A nanobody against the thiamine biosynthesis protein ThiS

A phenylalanine on a loop of bacterial ThiS sat at the center of the binding site, with an aspartate on one side and a valine and proline on the other. All structures and binding effects described here were computed, not measured.

Target sequence: MEVTVNGEPYATAAATLATLIGELDFAGVRVATAVNGDFVPAGAREKTPIEPGDKIEIVSARQGG

Starting nanobody: QVQLQESGGGLVQPGGSLRLSCAASGRILSDHDVSWFRQAPGKEREFVAVAEPVYGDTFYADSVQGRFTVSRDDAKNTVYLQMNSLKPEDTAVYYCAITIEYAPGLYRDYWGQGTQVTVSS

Modelled complex:
Amino acid sequence: MEVTVNGEPYATAAATLATLIGELDFAGVRVATAVNGDFVPAGAREKTPIEPGDKIEIVSARQGG
Amino acid sequence: QVQLQESGGGLVQPGGSLRLSCAASGRILSDHDVSWFRQAPGKEREFVAVAEPVYGDTFYADSVQGRFTVSRDDAKNTVYLQMNSLKPEDTAVYYCAITIEYAPGLYRDYWGQGTQVTVSS
């Protein structure tokens, strides 16, 4: 399926946001995530399905700009 | 019962600054993730920033990184979004939201009504 990650097309077989985060190699990195304009806390990612056409934002904590 | 109210929006020139406020009743904002989203006309709502609970990290969308800053005033139970170096692309209705775990692994969002920010000469 194809989703958008941070504004760029991304093809994935991941079924949940948690799986997608691991696929993108963010496991063990503190990130914030949102799906289709809704914030998804880390504790909800395993229960958050992703579907074709979803718009996903993933950002890391950055203190310098 | 949680209620959020945004304020501080308005008309500003490019390069200007605004500070938005998100004031809450019914819950202590610093105990929860508090996020800012925006929606421009004809566009989908997009993530702007989130502040994690007390002493947690802040996160920013790439489009606003370095220009926007989230802060909070715990005594007033208020979260702020300081917006500097504003561009016409920042024109949108800005919403704050609080995300609350009401059961293990189950979350509910509460949204404010939004405040209009217009960046135009």

Numbering ran sequentially along each chain, without an antibody scheme. That central target residue, Phe39, was surrounded by binder Asp33, Phe37, Val50 and Thr99. Binder Phe59 covered target residues 30 to 32 and 59 to 61, while binder Glu52 and Asp57 formed salt bridges with target Arg30. Each step mutated the best design so far, initially this nanobody.

In the first step, variant Asp33Tyr/Phe59Tyr was predicted to roughly preserve affinity. Tyr33 in CDR1 kept the contact with target Phe39 and reached Pro41. Tyr59 in CDR2 covered much the same patch as phenylalanine and hydrogen-bonded to target Arg30. The extra contacts brought no clear benefit, and the starting design stayed.

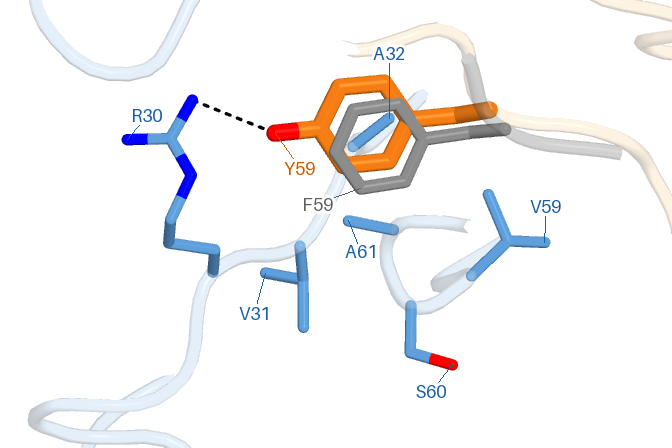
Phe59Tyr beside target Arg30, Val31 and Val59, with the old side chain gray, the new one orange and target residues blue. Throughout, dashed lines are the polar contacts of just the one model drawn; some don't hold up in repeat predictions, and the text doesn't count them.

Val54Glu/Asp109Asn appeared to boost predicted binding greatly. Asp109 in CDR3 had sat close to target Asp38, one negative charge against another. Neutral Asn109 removed that pairing and hydrogen-bonded to the backbone of target Phe39, while binder Glu101 settled against target Pro41 and binder Tyr107 against Val40. Position 54 in CDR2 made no lasting contact before or after. Relief of repulsion was the likeliest explanation, although neither mutation was tested alone. Both were carried forward.

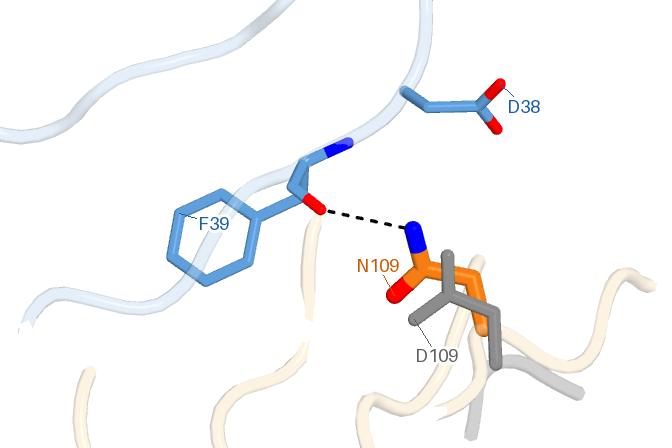
Asp109Asn with target Asp38 and Phe39.

The modeled complex suggested that Asp33Trp/Ser35Thr/Phe59Trp loosened binding relative to the best design so far. In CDR1, Trp33 still met target Phe39 and Thr35 only grazed it, as serine had. Trp59 hydrogen-bonded to the backbone of target Arg30 and traded Ala61 for Arg62. The contacts showed no obvious defect, though the added bulk may have fitted poorly. The variant was dropped.

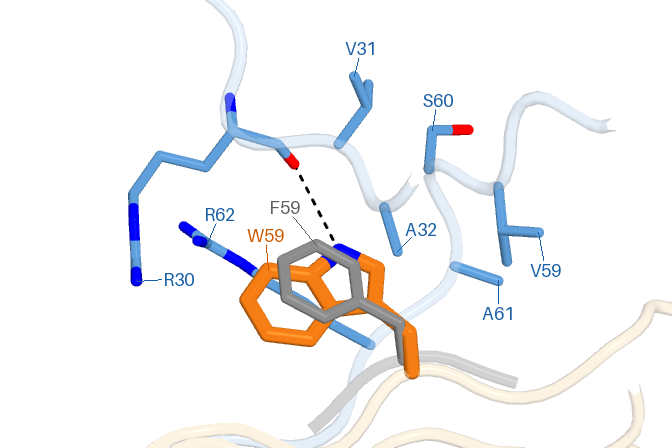
Phe59Trp with target Arg30, Val59, Ala61 and Arg62.

Variant Asp33Thr/Pro104Leu/Gly105Lys was predicted to lower affinity. Thr33 stayed against target Phe39, Leu104 kept a backbone hydrogen bond to target Lys47, and Lys105 gained a salt bridge with target Glu46. However, binder Glu52 lost its bridge to target Arg30. Proline and glycine often set a loop's shape, so replacing both in CDR3 may have cost more than the new bridge returned. None was kept.

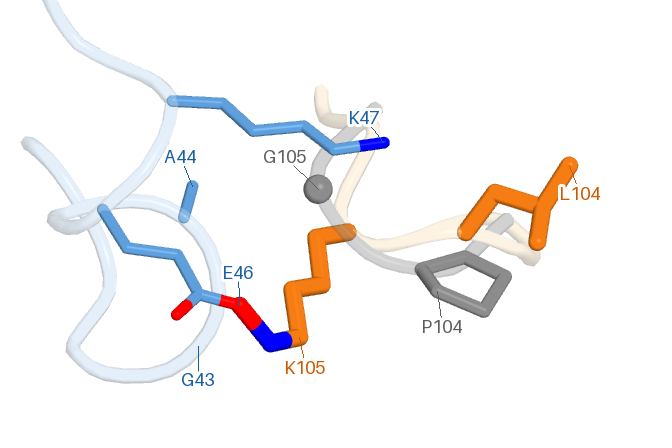
Pro104Leu and Gly105Lys near target Gly43, Glu46 and Lys47.

Asp33Tyr/Asp57Gln/Thr99Gln appeared to compromise predicted binding. Gln57 in CDR2 reduced the salt bridge with target Arg30 to a hydrogen bond. Tyr33 and the CDR3 residue Gln99 both touched target Phe39 and Pro41, but binder Glu101 and Tyr107 lost hold of Pro41 and Val40, respectively. Since Tyr33 had been tolerated earlier, the lost charge or the longer side chain at 99 seemed more likely responsible. The best design stayed.

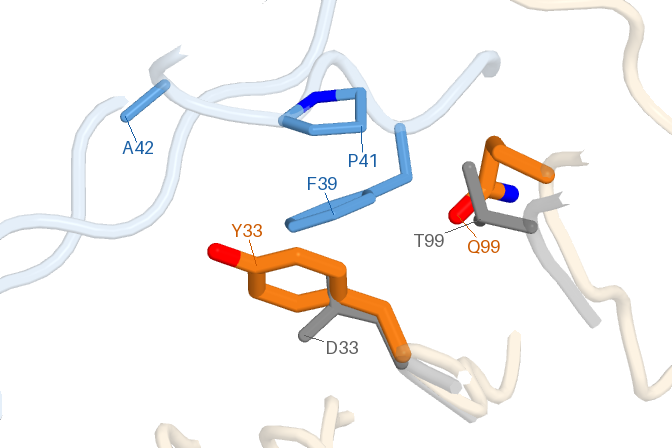
Asp33Tyr and Thr99Gln around target Phe39 and Pro41.

Modeling suggested that Thr99Ile/Tyr107Leu loosened binding greatly, and it was set aside. Ile99 met target Phe39 and Pro41 as threonine had. Tyr107 in CDR3 had spanned target Val40, Pro41 and Ala44, whereas leucine missed Val40, and binder Glu101 also left Pro41. An aromatic ring stacks well against proline, but these modest contact changes did not fully explain so large a drop.

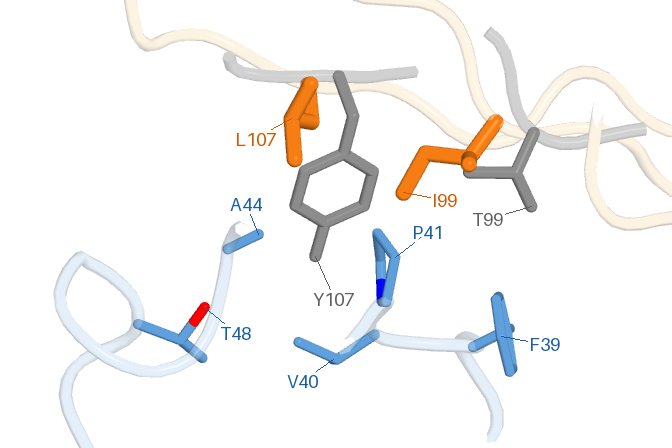
Thr99Ile and Tyr107Leu with target Phe39, Val40, Pro41 and Ala44.

Variant Thr58Ala/Tyr107Ile came out as roughly affinity-preserving in the prediction. Ala58 in CDR2 gave up only a glancing contact with target Ala61. Ile107 missed target Val40 just as leucine had, while binder Ser35 moved against target Phe39 and binder Leu106 against Lys47. Neither the ring at 107 nor the Val40 contact therefore seemed indispensable. The best design was unchanged.

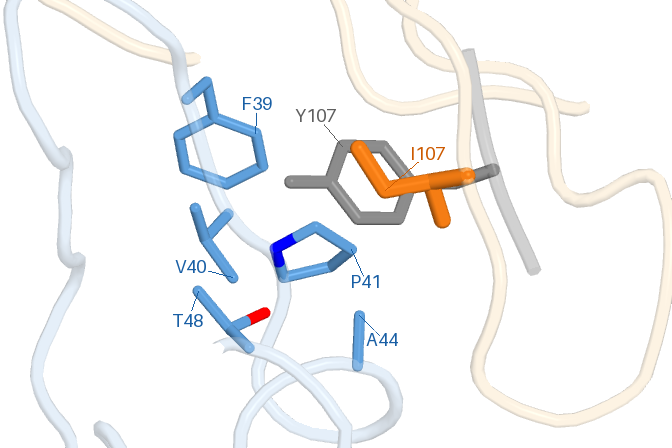
Tyr107Ile with target Val40, Pro41 and Ala44.

Glu52Pro/Tyr107Trp appeared to weaken predicted binding. Trp107 retained tyrosine's contacts with target Val40, Pro41 and Ala44. Pro52 gave up the salt bridge to target Arg30 and made no lasting contact in its place. Proline may also have strained CDR2, though a cost from the larger ring could not be excluded. The pair was discarded.

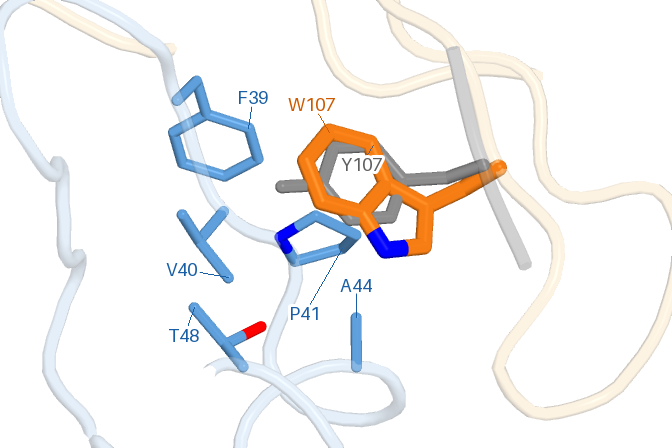
Tyr107Trp with target Val40, Pro41 and Ala44.

The modeled complex suggested that Glu52Lys/Thr99Phe bound more loosely than the best design so far. Lys52 reversed a charge that had complemented target Arg30, and merely brushed target Phe39 and Pro41. Phe99 extended its reach to target Ala44, but binder Glu101 lost target Pro41 and binder Tyr107 lost Val40. As with Gln99, a large side chain seemed to displace its neighbors. Neither mutation was kept.

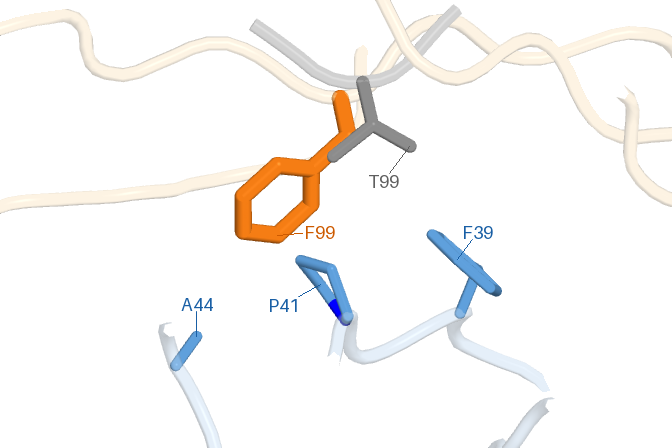
Thr99Phe with target Phe39, Pro41 and Ala44.

Variant Thr58Leu/Thr99Ser was predicted to leave affinity about the same. Leu58 only skimmed target Ala61 and Arg62. Ser99 withdrew somewhat from target Phe39 and Pro41, while binder Ser35 closed in on Phe39 and binder Tyr107 hydrogen-bonded to its backbone. Shrinking position 99 seemed easier to absorb than enlarging it, but the variant was not adopted.

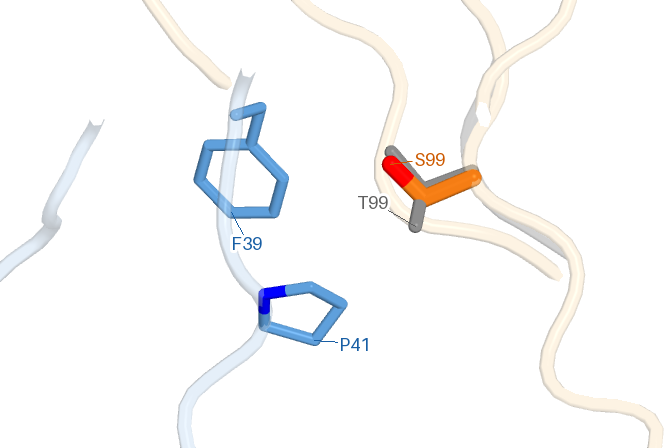
Thr99Ser with target Phe39 and Pro41.

Ser35Met/Glu101Val appeared to reduce predicted binding. Met35 pressed against target Phe39, which serine had hardly reached, and Val101 in CDR3 lost contact with target Pro41. The framework salt bridge from binder Arg45 to target Asp38 also broke. Filling the space beside Phe39 may have shifted the target on the framework. The variant was dropped.

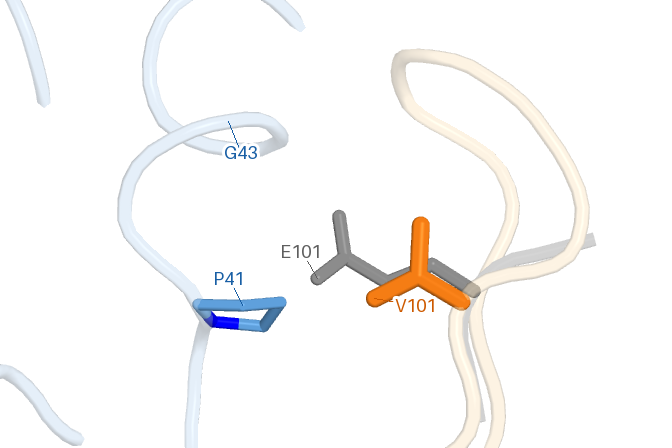
Glu101Val near target Pro41 and Gly43.

Modeling suggested that Phe59Asp/Asn109Phe loosened binding drastically, and it was discarded. No reliable bound arrangement emerged, so new contacts could not be read. Chemically, Asp59 put a small charged group where a ring had covered target Val31, Ala32 and Val59, and Phe109 lacked the amide suited to the backbone of target Phe39. Either could have been responsible.

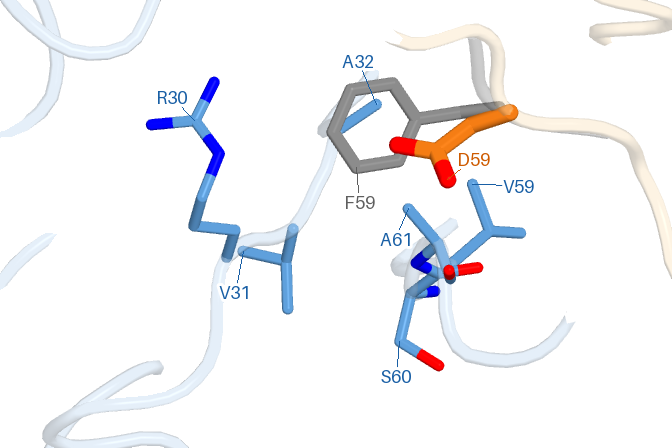
Phe59Asp, laid onto the earlier design's pose, with target Val31, Ala32 and Val59.

Variant Asp57Arg/Tyr107Leu was predicted to lower affinity sharply. Arg57 placed a positive charge beside target Arg30, replacing attraction with repulsion, and binder Glu52 lost its bridge to that arginine too. Leu107 this time kept target Val40, Pro41 and Ala44. The charge reversal was a plausible cause, but leucine had also been part of an earlier large drop. Neither was retained.

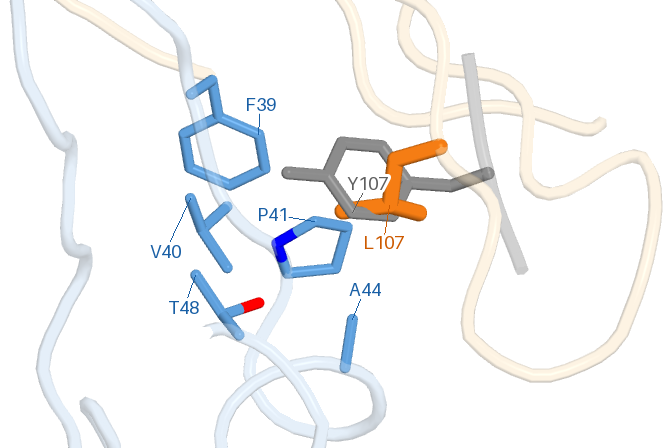
Tyr107Leu with target Val40, Pro41 and Ala44.

Asp33Phe/Ser35Ile/Thr58Gln appeared to compromise predicted binding severely. Phe33 and Ile35 both lay against target Phe39, while Gln58 stayed marginal at target Ala61. The framework contacts rearranged: binder Phe47 moved onto target Thr33, Ala34 and Phe39, binder Phe37 lost Ala34, and binder Trp111 lost Asp38. This again suggested crowding around Phe39, and the best design stayed.

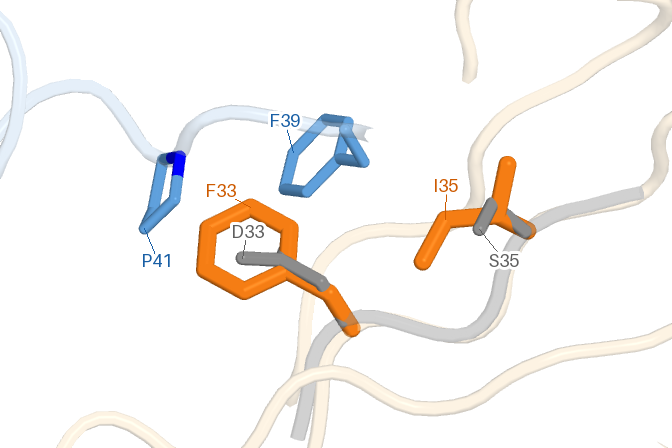
Asp33Phe and Ser35Ile with target Phe39 and Pro41.

The modeled complex suggested that Asp57Asn/Pro104Asn/Tyr107Val loosened binding. Asn57 still touched target Arg30 but could not form a salt bridge. Asn104 lost the backbone hydrogen bond to target Lys47, and the short Val107 missed target Val40. With every mutation giving something up, the cost could not be assigned to one. None was carried forward.

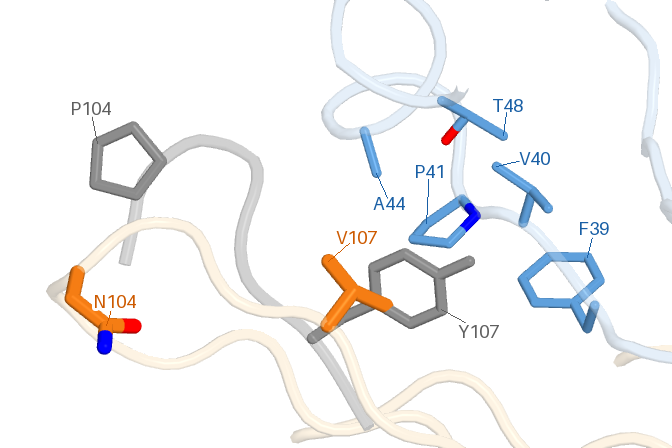
Pro104Asn and Tyr107Val near target Val40, Pro41 and Ala44.

Variant Asp33Val/Glu101Gln was predicted to lower affinity and was set aside. Val33 remained against target Phe39 and Gln101 against target Pro41, just like the acidic residues they replaced. The contacts did not explain the loss.

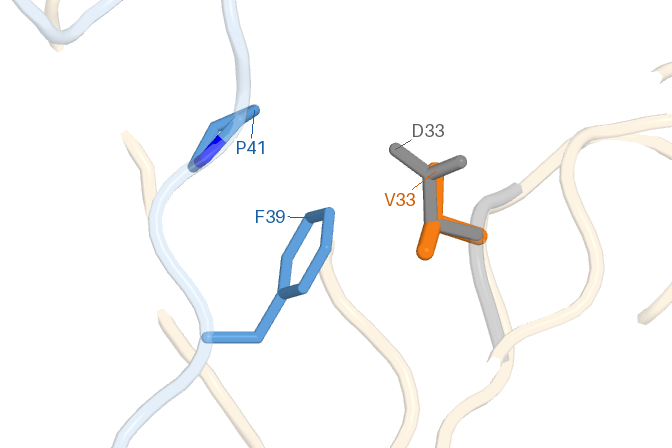
Asp33Val with target Phe39 and Pro41.

Ser35Leu/Phe59Met appeared to weaken predicted binding greatly. Leu35 pushed against target Phe39, and as with Met35, the bridge from binder Arg45 to target Asp38 broke. Binder Phe37 also lost Asp38. Met59 covered most of the old patch but missed target Arg30. Crowding at 35 and the loss of a flat ring at 59 may both have contributed. The variant was dropped.

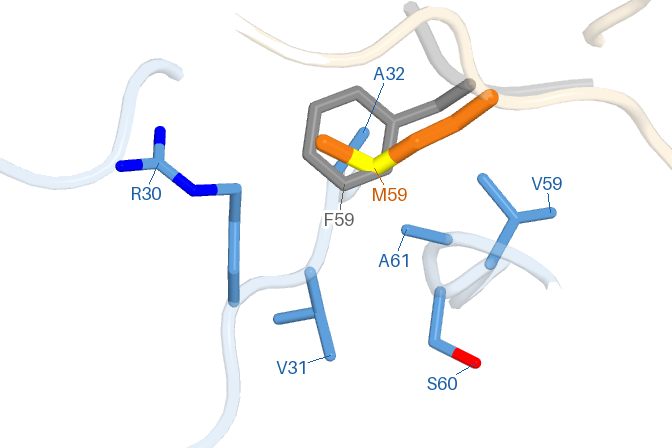
Phe59Met with target Arg30, Val31, Ala32 and Val59.

Modeling suggested that Ile28Arg/Pro53Val/Leu106Tyr tightened binding relative to the best design so far. Positions 28 in CDR1 and 53 in CDR2 made no lasting target contact before or after, and Tyr106 in CDR3 gained only a light touch on target Lys47. Binder Tyr55 came against target Arg30 as binder Glu52 lost its bridge there. The contacts did not clearly explain the gain, though removing a proline may have let CDR2 resettle. All three mutations were carried forward.

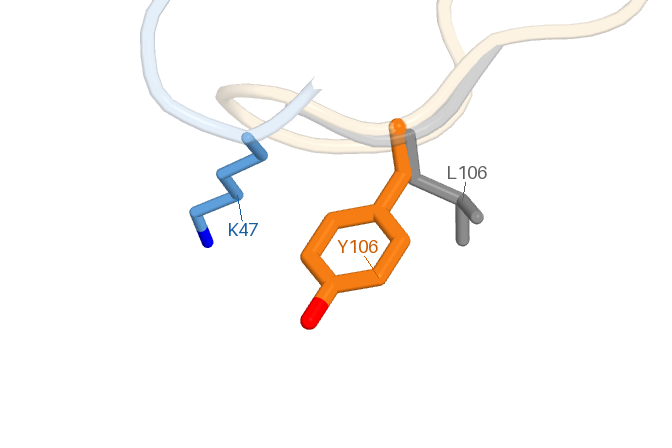
Leu106Tyr near target Lys47.

Variant Ser35Trp/Thr99Gln was predicted to lower affinity drastically and was discarded. The model could not place it on the target with confidence. Ser35 had sat just at the edge of target Phe39, and Thr99 against Phe39 and Pro41. Enlarging both probably left too little room for the target's ring, in keeping with earlier variants at these positions.

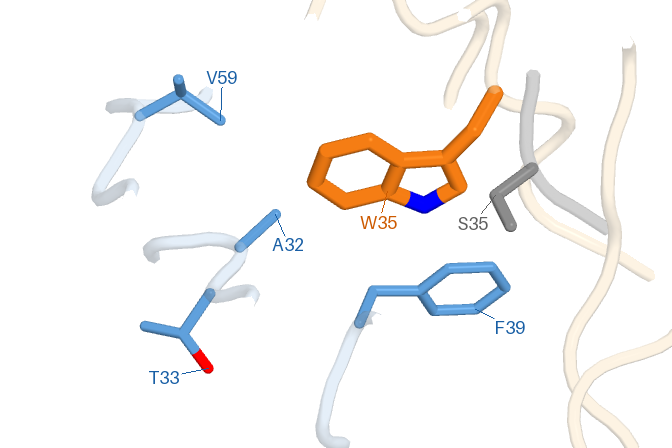
Ser35Trp with target Ala32, Thr33, Phe39 and Val59.

The best design overall carried Ile28Arg/Pro53Val/Val54Glu/Leu106Tyr/Asp109Asn. It was predicted to bind far better than the starting nanobody, with a confidently modeled interface.

Final sequence: QVQLQESGGGLVQPGGSLRLSCAASGRRLSDHDVSWFRQAPGKEREFVAVAEVEYGDTFYADSVQGRFTVSRDDAKNTVYLQMNSLKPEDTAVYYCAITIEYAPGYYRNYWGQGTQVTVSS

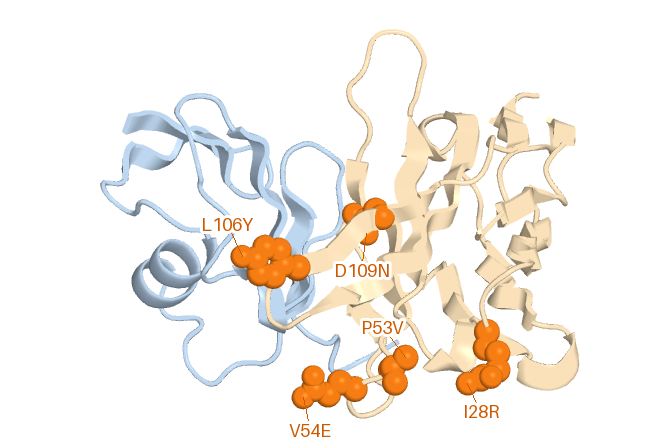
The whole final complex, with the target pale blue, the binder pale orange and side chains that differ from the start as orange spheres.

The predictions favored a binder that enclosed target Phe39 without crowding it. Binder Asp33, Phe37, Val50, Glu52 and Thr99 lined that ring, with small side chains preferred at 35 and 99. Every variant that enlarged either position fared worse, although always alongside other mutations. Near target Asp38, the predictions favored a neutral amide at binder 109 that could hydrogen-bond to the Phe39 backbone, together with the framework contacts from binder Arg45 and Trp111.

At target Arg30, they favored a negative charge at binder 57, while the bridge from Glu52 seemed dispensable. Binder 59 was best served by phenylalanine or tyrosine across the neighboring strands. Binder Tyr107 suited target Val40, Pro41 and Ala44, with isoleucine the only replacement tolerated, and keeping binder Glu101 and Pro104 was the safer choice. The things to avoid were like charges facing target Asp38 or Arg30, bulk at 35 or 99, and loss of the ring at 59. Extra contacts alone were a poor guide to predicted affinity.